Designing a minibinder against an XRE family transcriptional regulator

The target is an XRE family transcriptional regulator from Burkholderiaceae.

Target sequence: MKAVGVVPEELIRQVGMAIAGQRKAAGFTQARVADAIGLEKETVSRIENGVIAPTIHRLGQFAELFSCPLSALLGDYRGGAGEDAGAIAAQIGDLPRDDRRAILRIITDVAAIAREREILRTRVDAAGKREAERERAEIEAAVSAAPRRPRARQKL

Starting binder sequence: SMPARFAREAERMIREGASSEALAALAERVVEYEYETDNTPEERESLFKTYVLLFIAVMRKLQ

Computed backbone of the complex, before any changes:
């Protein structure tokens, strides 16, 4: 029943969510999408909410309108982590087994540290507003100055 | 029904490890059938699910 690890009854909802994500990223309202491809706004809403599936032809129209590949509309069939896992597998797949196992241990240790940092970040968020303000100001300044500041670490 | 036959064929081909070319060819037949046929809402949903599963299977083989 299930193919390639995707649950079929979730498929329409996953595609709908991906369509909504790409629409928002492309800067369209549901009404503008409906007008552009010849649907009712309510139909676009129902598709995005997973109430109905689009036709395969309509799926292509969404991809064209949003200037994204069709695969971007299929939900996260690999997951964000799944795409990263694929890239890691490509990097290490031809290494000797012992080397792959060493890399796995390193990934495991780093992931554990990252999880602990996320827990800490959550606790600090109530008081972390001040750092966000400072960081935003620093980023804003760096972005504003970056094209005009040919910086080497020191003069040559 | 033809949509049900497509779904069974897709599941069989994925289970048997069919090539990306064979899976893509079936996906093209599904698209052509949807375009050429007046399908009920239920039939269109089945064709859509079959197409998406075939597409995902092809993408995973190309990794």
């Amino acid at each position: 029943m299930k193919a390639v690890g995707v649950v079929p009854e979730e498929l329409i909802r996953q595609v709908g969510m991906a369509i909504a994500g790409q629409r928002k990223a492309a800067g369209f309202t549901q009404a503008r999408v409906a007008d552009a491809i010849g649907l009712e706004k309510e139909t676009v809403s129902r598709i995005e909410n997973g109430v109905i599936a689009p036709t395969i032809h309509r799926l292509g129209q969404f991809a064209e309108l949003f200037s994204c590949p069709l695969s971007a509309l299929l939900g996260d069939y690999r997951g964000g982590a799944g795409e990263d896992a694929g890239a890691i597998a490509a990097q290490i797949g031809d290494l000797p087994r012992d080397d792959r196992r060493a890399i796995l241990r390193i990934i495991t240790d780093v992931a554990a540290i990252a999880r602990e940092r996320e827990i800490l970040r959550t606790r600090v968020d109530a008081a972390g507003k001040r750092e966000a303000e400072r960081e935003r100001a620093e980023i804003e300044a760096a972005v504003s100055a970056a094209p005009r500041r040919p910086r080497a670490r020191q003069k040559l | 029904s033809m949509p049900a036959r497509f779904a069974r064929e897709a599941e069989r081909m994925i289970r048997e490890g069919a090539s990306s070319e064979a899976l893509a060819a079936l996906a093209e037949r599904v698209v052509e059938y949807e375009y050429e046929t007046d399908n009920t809402p239920e039939e269109r949903e089945s064709l859509f699910k079959t197409y998406v599963l075939l597409f995902i299977a092809v993408m995973r083989k190309l990794q």

All structures and outcomes here are computed predictions, unverified by experiment.

1. How does mutating the binder's glutamate 34 to isoleucine change affinity for the target? It probably lowers it. Glu34, on the second helix, rests against the target's Thr55 and Ile56 and hydrogen bonds to the backbone of that isoleucine. The variant cannot be placed reliably on the target, plausibly because a hydrocarbon side chain cannot make this bond. The starting sequence remains the working design.

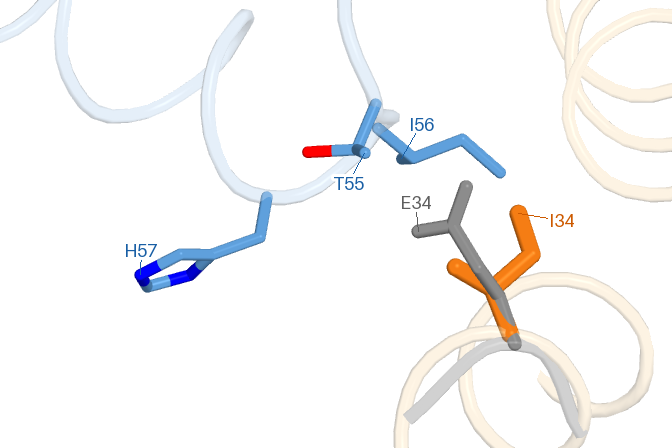
Glutamate 34 to isoleucine is overlaid on the earlier pose, with the old side chain gray, the new one orange, and target Thr55, Ile56 and His57 blue. Throughout, dashed lines are the polar contacts of just the one model drawn; some don't hold up in repeat predictions, and the text doesn't count them.

2. Tyrosine 51 to phenylalanine with isoleucine 56 to arginine, both on the binder's third helix: keep or toss? Keep; predicted binding improves greatly. Tyr51 touches the target's Ile56 and Leu70, and in a shifted pose Phe51 also reaches Leu59, Leu74, Ile139 and Val143. The binder's Ile56 lies against target Val4, Val6 and Tyr77, whereas Arg56 hydrogen bonds to Gln14 and the backbone of Leu74 and Gly75, and forms a salt bridge with Asp76. Dropping the hydroxyl may suit a greasy patch while arginine satisfies its polar rim, though this variant cannot divide the credit. Both mutations enter the working design.

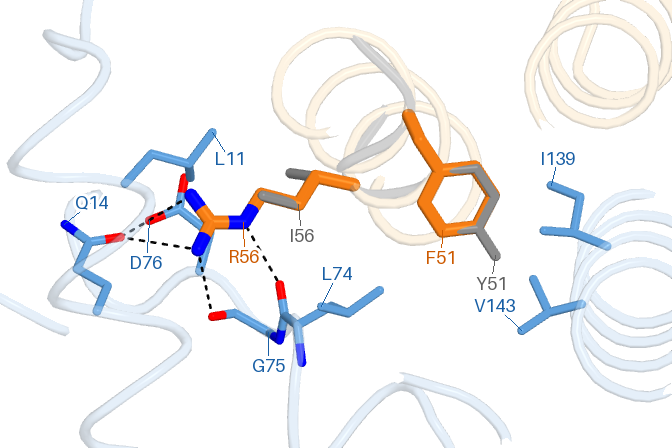
Tyrosine 51 to phenylalanine and isoleucine 56 to arginine appear in the new pose with target residues including Gln14, Leu74, Asp76 and Ile139.

3. Can you tell whether serine 20 to histidine with phenylalanine 51 to tryptophan improves or worsens binding? The pair is predicted to worsen it greatly. Ser20, on the second helix, only grazes target Glu135, and His20 has no lasting partner. Trp51 keeps the target's Ile56, Leu59 and Leu74 but loses Leu70, Ile139 and Val143. The binder shifts, and its Arg56 gives up the salt bridge with target Asp76 to binder Arg60. The larger ring may fit poorly, although its effect is not isolated. Neither mutation is kept.

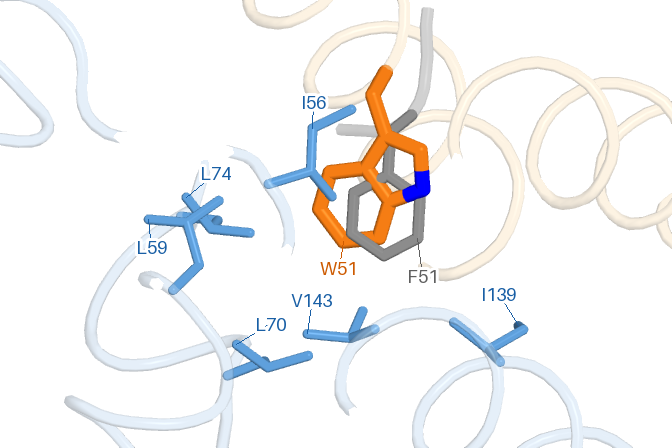
Phenylalanine 51 to tryptophan is shown among target Ile56, Leu59, Leu70, Leu74, Ile139 and Val143.

4. What happens to predicted affinity on changing aspartate 38 to glutamate? It holds about steady. This position lies in a binder loop, and neither side chain makes a lasting contact with the target. Lengthening the side chain while preserving its charge seems to matter little here, and the working design keeps Asp38.

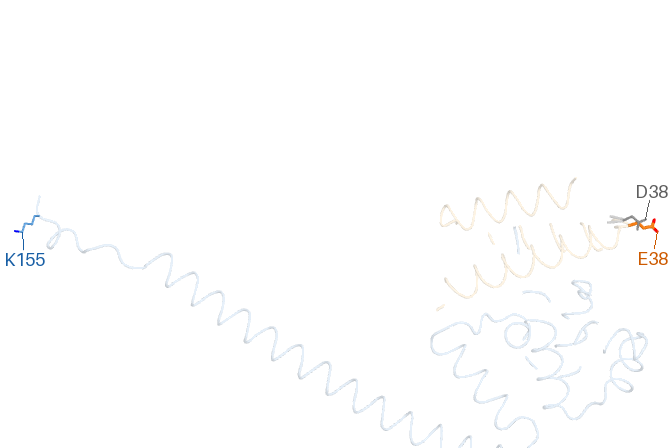
Aspartate 38 to glutamate is shown with target Lys155.

5. Does a variant with glutamate 28 to aspartate and arginine 56 to glutamate bind more tightly than the working design? No, it is predicted to bind far less tightly. Glu28, on the second helix, sits near the like charge of target Glu138, while Asp28 has no regular contact. Glu56 merely brushes target Leu74, losing arginine's hydrogen bonds and salt bridge, and the pose moves. An acid is probably a poor partner for the target's Asp76 and backbone carbonyls, though the mutation at 28 may contribute. Both are dropped.

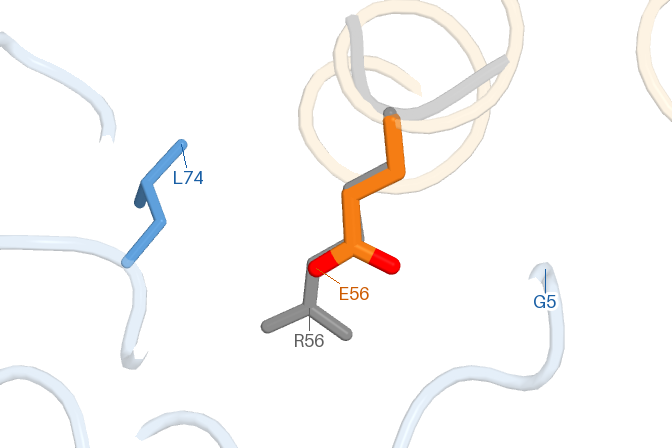
Arginine 56 to glutamate appears in the new pose with target Gly5 and Leu74.

6. How do tyrosine 35 to glutamate and aspartate 38 to glutamate together change affinity? They probably leave it about unchanged. Tyr35, on the second helix, leans on target Pro147, a contact that Glu35 lacks, and loop position 38 still has no steady partner. The pose shifts with little apparent cost, suggesting that the proline contact is dispensable. The working design stays as it is.

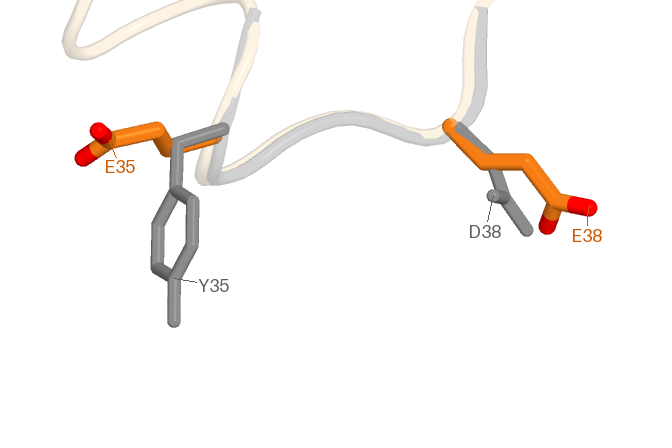
Tyrosine 35 to glutamate and aspartate 38 to glutamate appear in the new pose, with no target residue near enough to draw.

7. Serine 20 to lysine: keep or toss, as far as binding goes? Either would do, since predicted binding is about the same. The binder moves, and its faint touch on target Glu135 disappears. Lysine could in principle pair with that acid, but no stable pairing forms, so a nearby opposite charge is no guarantee of a salt bridge. Ser20 stays.

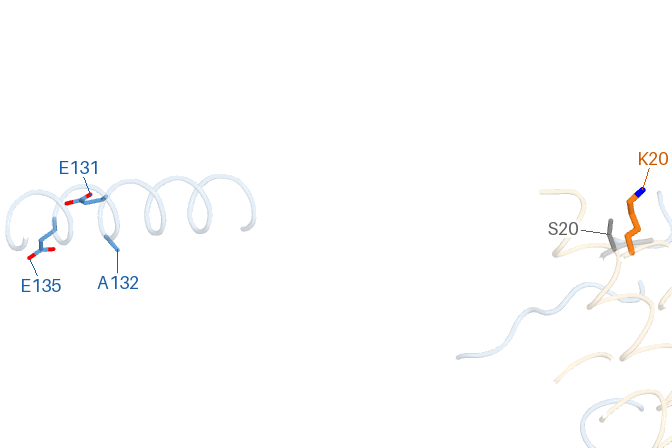
Serine 20 to lysine is shown with target Glu131, Ala132 and Glu135.

8. Can you tell whether leucine 62 to histidine improves or worsens binding? Neither; it looks neutral in the prediction. Leu62, at the end of the third helix, lies against the target's Ala132, Glu133 and Arg136, while His62 holds on to none of them. These contacts apparently add little, and the working design retains Leu62.

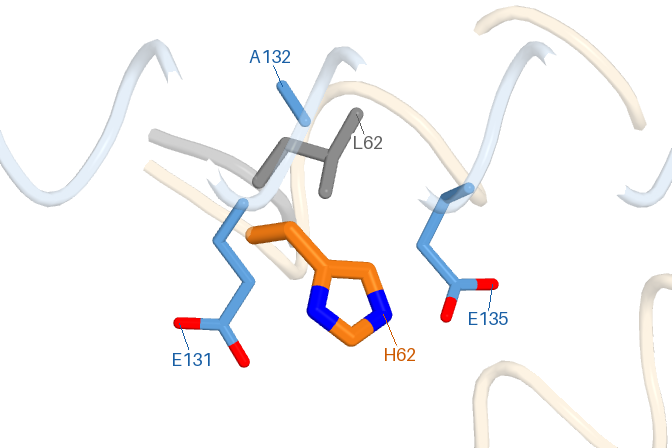
Leucine 62 to histidine appears in the new pose with target Glu131, Ala132 and Glu135.

9. What change in predicted affinity follows from glutamate 45 to tryptophan with leucine 47 to tyrosine? It falls sharply. On the third helix, Glu45 touches target Ile12 and sits near the like charge of Glu9, whereas Trp45 keeps Ile12 and adds Pro8. Position 47 only skims target Ile56 with either side chain. Elsewhere, binder Lys49 loses target Pro8 and binder Val31 gains target Ile56. These contacts do not explain so large a fall, and neither mutation is carried forward.

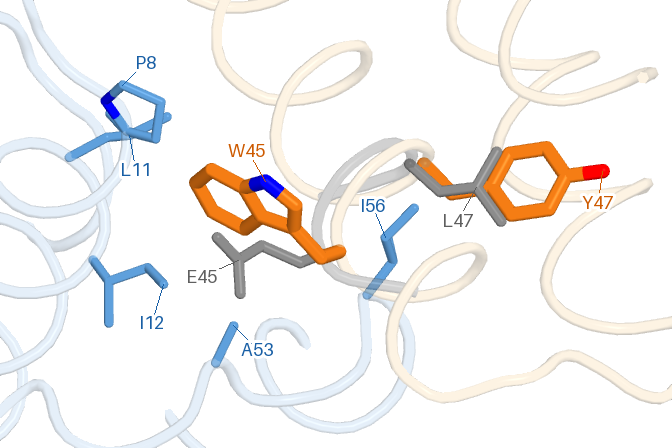
Glutamate 45 to tryptophan and leucine 47 to tyrosine are shown with target Pro8, Leu11, Ile12, Ala53 and Ile56.

10. Does the tyrosine 35 to lysine variant bind more tightly than the working design? Yes, it is predicted to. The ring's contact with target Pro147 goes and the pose shifts, but Lys35 finds no steady partner, so the contacts leave the gain unexplained. Glutamate also removed the ring in variant 6, alongside a loop mutation, without benefit. That hints at something particular to lysine, perhaps its positive charge. Lys35 joins the working design.

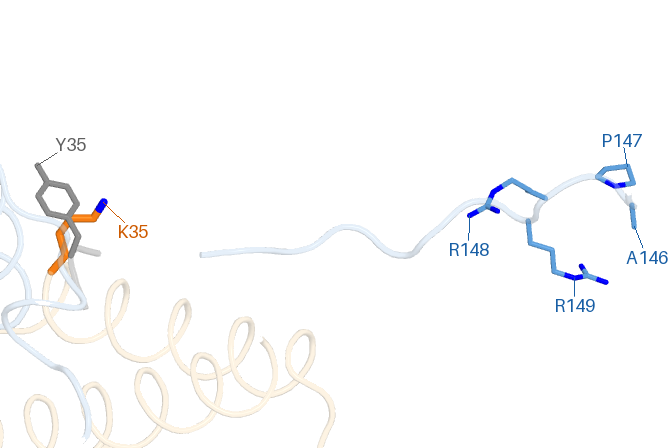
Tyrosine 35 to lysine is shown with target Ala146, Pro147, Arg148 and Arg149.

11. How does arginine 15 to phenylalanine change affinity? It probably leaves it much as it is. Position 15 is on the binder's first helix, and although the pose shifts, neither residue engages the target consistently. An aromatic ring presumably offers little without a surface to cover. Arg15 is retained.

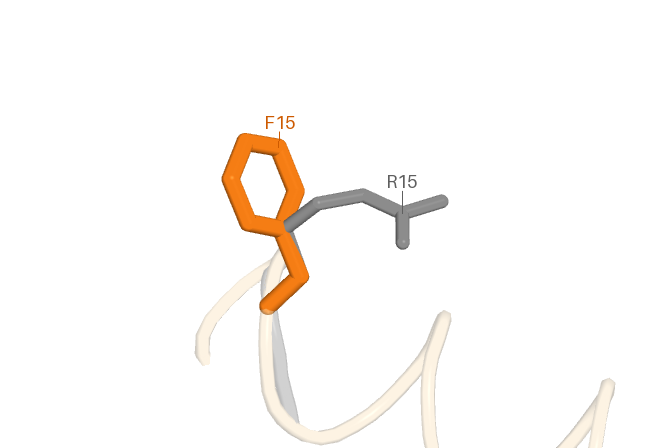
Arginine 15 to phenylalanine appears in the new pose, with no target residue near enough to draw.

12. Phenylalanine 51 to tyrosine with arginine 60 to lysine: keep or toss? Toss; predicted binding worsens. In the working design, Phe51 nestles among the target's Ile56, Leu59, Leu70 and Leu74, and Tyr51 loses Leu70. Further along the third helix, Arg60 grazes target Asp76, while Lys60 makes no lasting contact. A hydroxyl may be costly to bury among these nonpolar residues, but the mutation at 60 could share the blame.

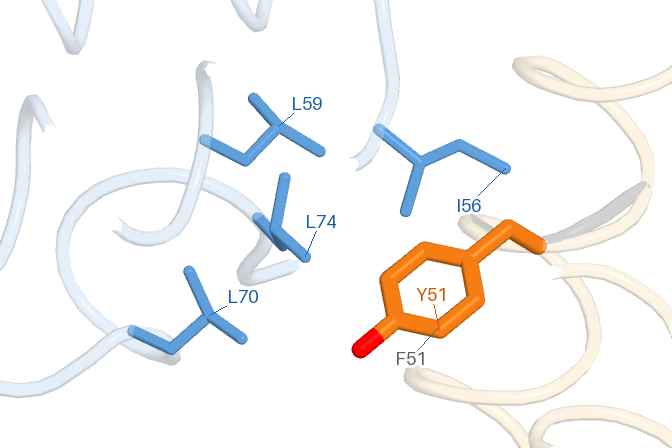
Phenylalanine 51 to tyrosine appears in the new pose with target Ile56, Leu59, Leu70 and Leu74.

13. Can you tell whether glutamate 34 to valine improves or worsens binding? It worsens predicted binding greatly. Glu34 sits against target Thr55 and Ile56 and now hydrogen bonds to the backbone of both Ile56 and His57. With valine, no dependable bound arrangement emerges. Backbone amides at the start of a helix are good partners for a carboxylate, and neither valine nor the earlier isoleucine can satisfy them, which likely explains both losses. Glu34 stays.

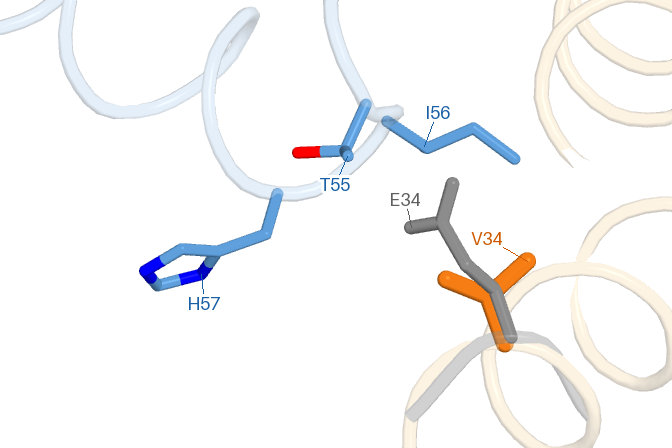
Glutamate 34 to valine is overlaid on the earlier pose beside target Thr55, Ile56 and His57.

14. What happens to predicted affinity with lysine 49 to phenylalanine and arginine 56 to leucine? It drops steeply. Lys49, on the third helix, lies along the target's Pro8, Leu11 and Ile12, while Arg56 bonds with Gln14, Asp76 and the nearby backbone. The variant's position on the target is uncertain, so its new contacts cannot be read. Leucine cannot replace arginine's polar bonds, and a rigid ring may fit worse than flexible lysine; either or both could be responsible. Neither is kept.

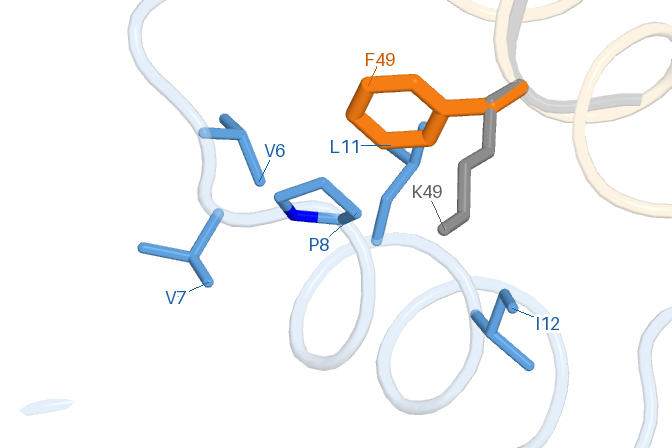
Lysine 49 to phenylalanine is overlaid on the earlier pose with target Val6, Val7, Pro8, Leu11 and Ile12.

15. Does the arginine 44 to phenylalanine variant bind more tightly than the working design? Yes, its modelled binding is tighter. Arg44, early in the third helix, hardly reaches target Thr55, whereas Phe44 settles against it. The flat ring probably covers the threonine's nonpolar surface better than a mobile, charged side chain does. Phe44 is carried into the working design.

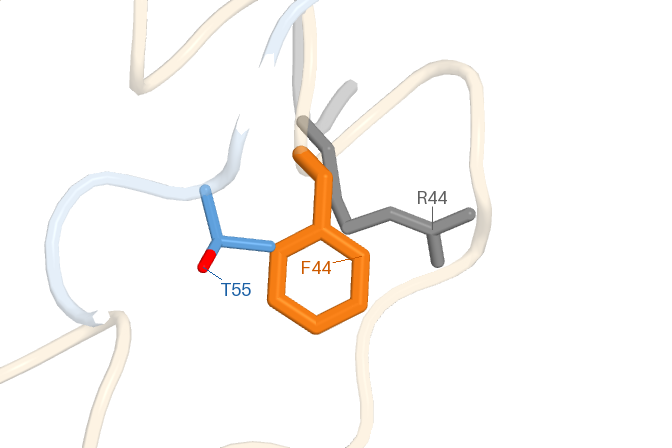
Arginine 44 to phenylalanine is shown beside target Thr55.

16. How does valine 52 to phenylalanine change affinity? It probably lowers it a great deal. Val52 sits midway along the third helix against target Leu11, and with Phe52 the binder finds no convincing placement. Both side chains are hydrophobic, so size and shape are the likely trouble: a space that suits valine may have no room for a ring. Val52 remains.

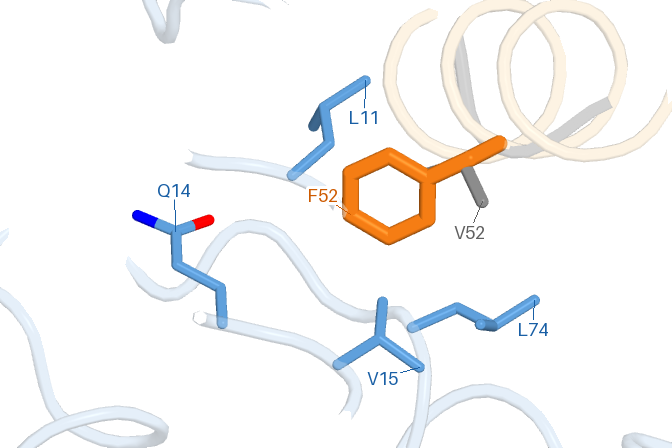
Valine 52 to phenylalanine is overlaid on the earlier pose with target Leu11, Gln14, Val15 and Leu74.

17. Phenylalanine 55 to lysine: keep or toss? Toss; binding is expected to be far weaker. Phe55, on the third helix, covers the target's Leu70, Ser71 and Leu74, and the lysine variant yields no trustworthy complex. The mutation probably both removes a broad hydrophobic contact and brings a charge against leucines that cannot compensate for it.

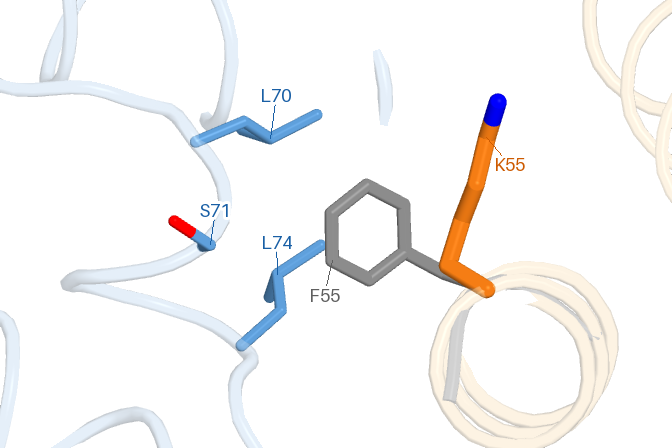
Phenylalanine 55 to lysine is overlaid on the earlier pose with target Leu70, Ser71 and Leu74.

18. Can you tell whether leucine 47 to lysine improves or worsens binding? It is predicted to worsen it severely. Leu47, on the third helix, only brushes target Ile56, yet the variant cannot be positioned with any confidence. So faint a contact does not account for the loss. Leucine may instead support the packing of the binder's own helices, which would also fit the decline in variant 9, where tyrosine occupies this position. Leu47 stays.

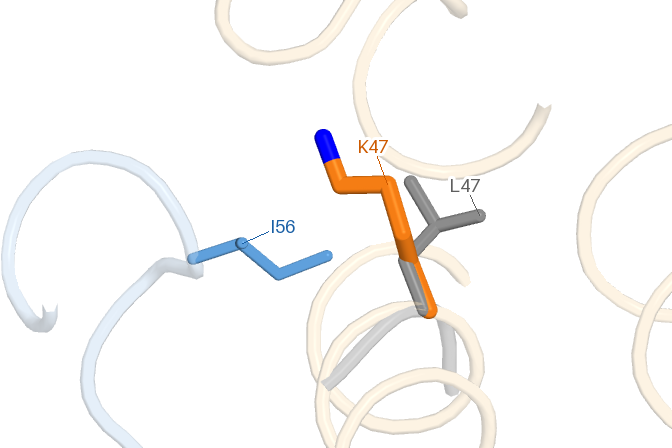
Leucine 47 to lysine is overlaid on the earlier pose beside target Ile56.

19. What change in predicted affinity comes from mutating the binder's arginine 56 to isoleucine? It falls a long way. In the working design, Arg56 hydrogen bonds to target Gln14 and the backbone of Leu74, and rests against Asp76. Restoring the starting isoleucine leaves no well-defined binding mode. This variant isolates position 56 and, in line with the variants carrying glutamate or leucine there, suggests that arginine's reach, charge and hydrogen bond donors matter. Arg56 is retained.

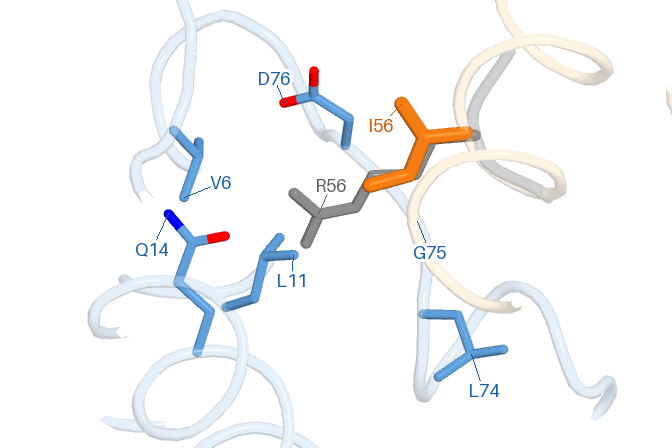
Arginine 56 to isoleucine is overlaid on the earlier pose with target residues including Gln14, Leu74, Gly75 and Asp76.

The best design of the series combines tyrosine 35 to lysine, arginine 44 to phenylalanine, tyrosine 51 to phenylalanine and isoleucine 56 to arginine. It is predicted to bind far better than the starting binder, with a confidently modelled interface.

Final binder sequence: SMPARFAREAERMIREGASSEALAALAERVVEYEKETDNTPEEFESLFKTFVLLFRAVMRKLQ

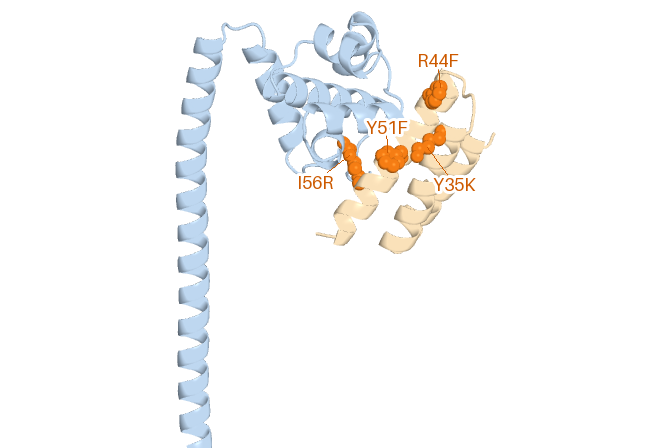
The whole final complex shows the target in pale blue and the binder in pale orange, with side chains that differ from the start as orange spheres.

For this target, the predictions favor a binder whose third helix presents a closely fitted hydrophobic face. Phe48 meets the target's Ile12, Val15, Ala53, Pro54 and Leu59, although no variant tests it. Phe51 and Phe55 cover the patch around target Leu70 and Leu74, and Phe44 adds packing against target Thr55. A compact Val52, together with Leu53, touches target Leu11, while Glu45 and Lys49 lie against target Ile12.

Around that face, the predictions favor specific polar partners: glutamate at binder position 34 to accept hydrogen bonds from the backbone of target Ile56 and His57, and arginine at binder position 56 to donate them to target Gln14 and the Leu74 backbone, beside Asp76. They also favor lysine at 35 and leucine at 47, for reasons the contacts leave open. The mutations tried at binder positions 15, 38 and 62, and lysine at 20, make little predicted difference.

The predictions argue against aliphatic replacements for the binder's Glu34 or Arg56, lysine at 47 or 55, and a bulky ring at 52. Tryptophan or tyrosine at 51, glutamate at 56, and aromatics at 45, 47 or 49 also look unfavorable, though that evidence comes only from paired mutations.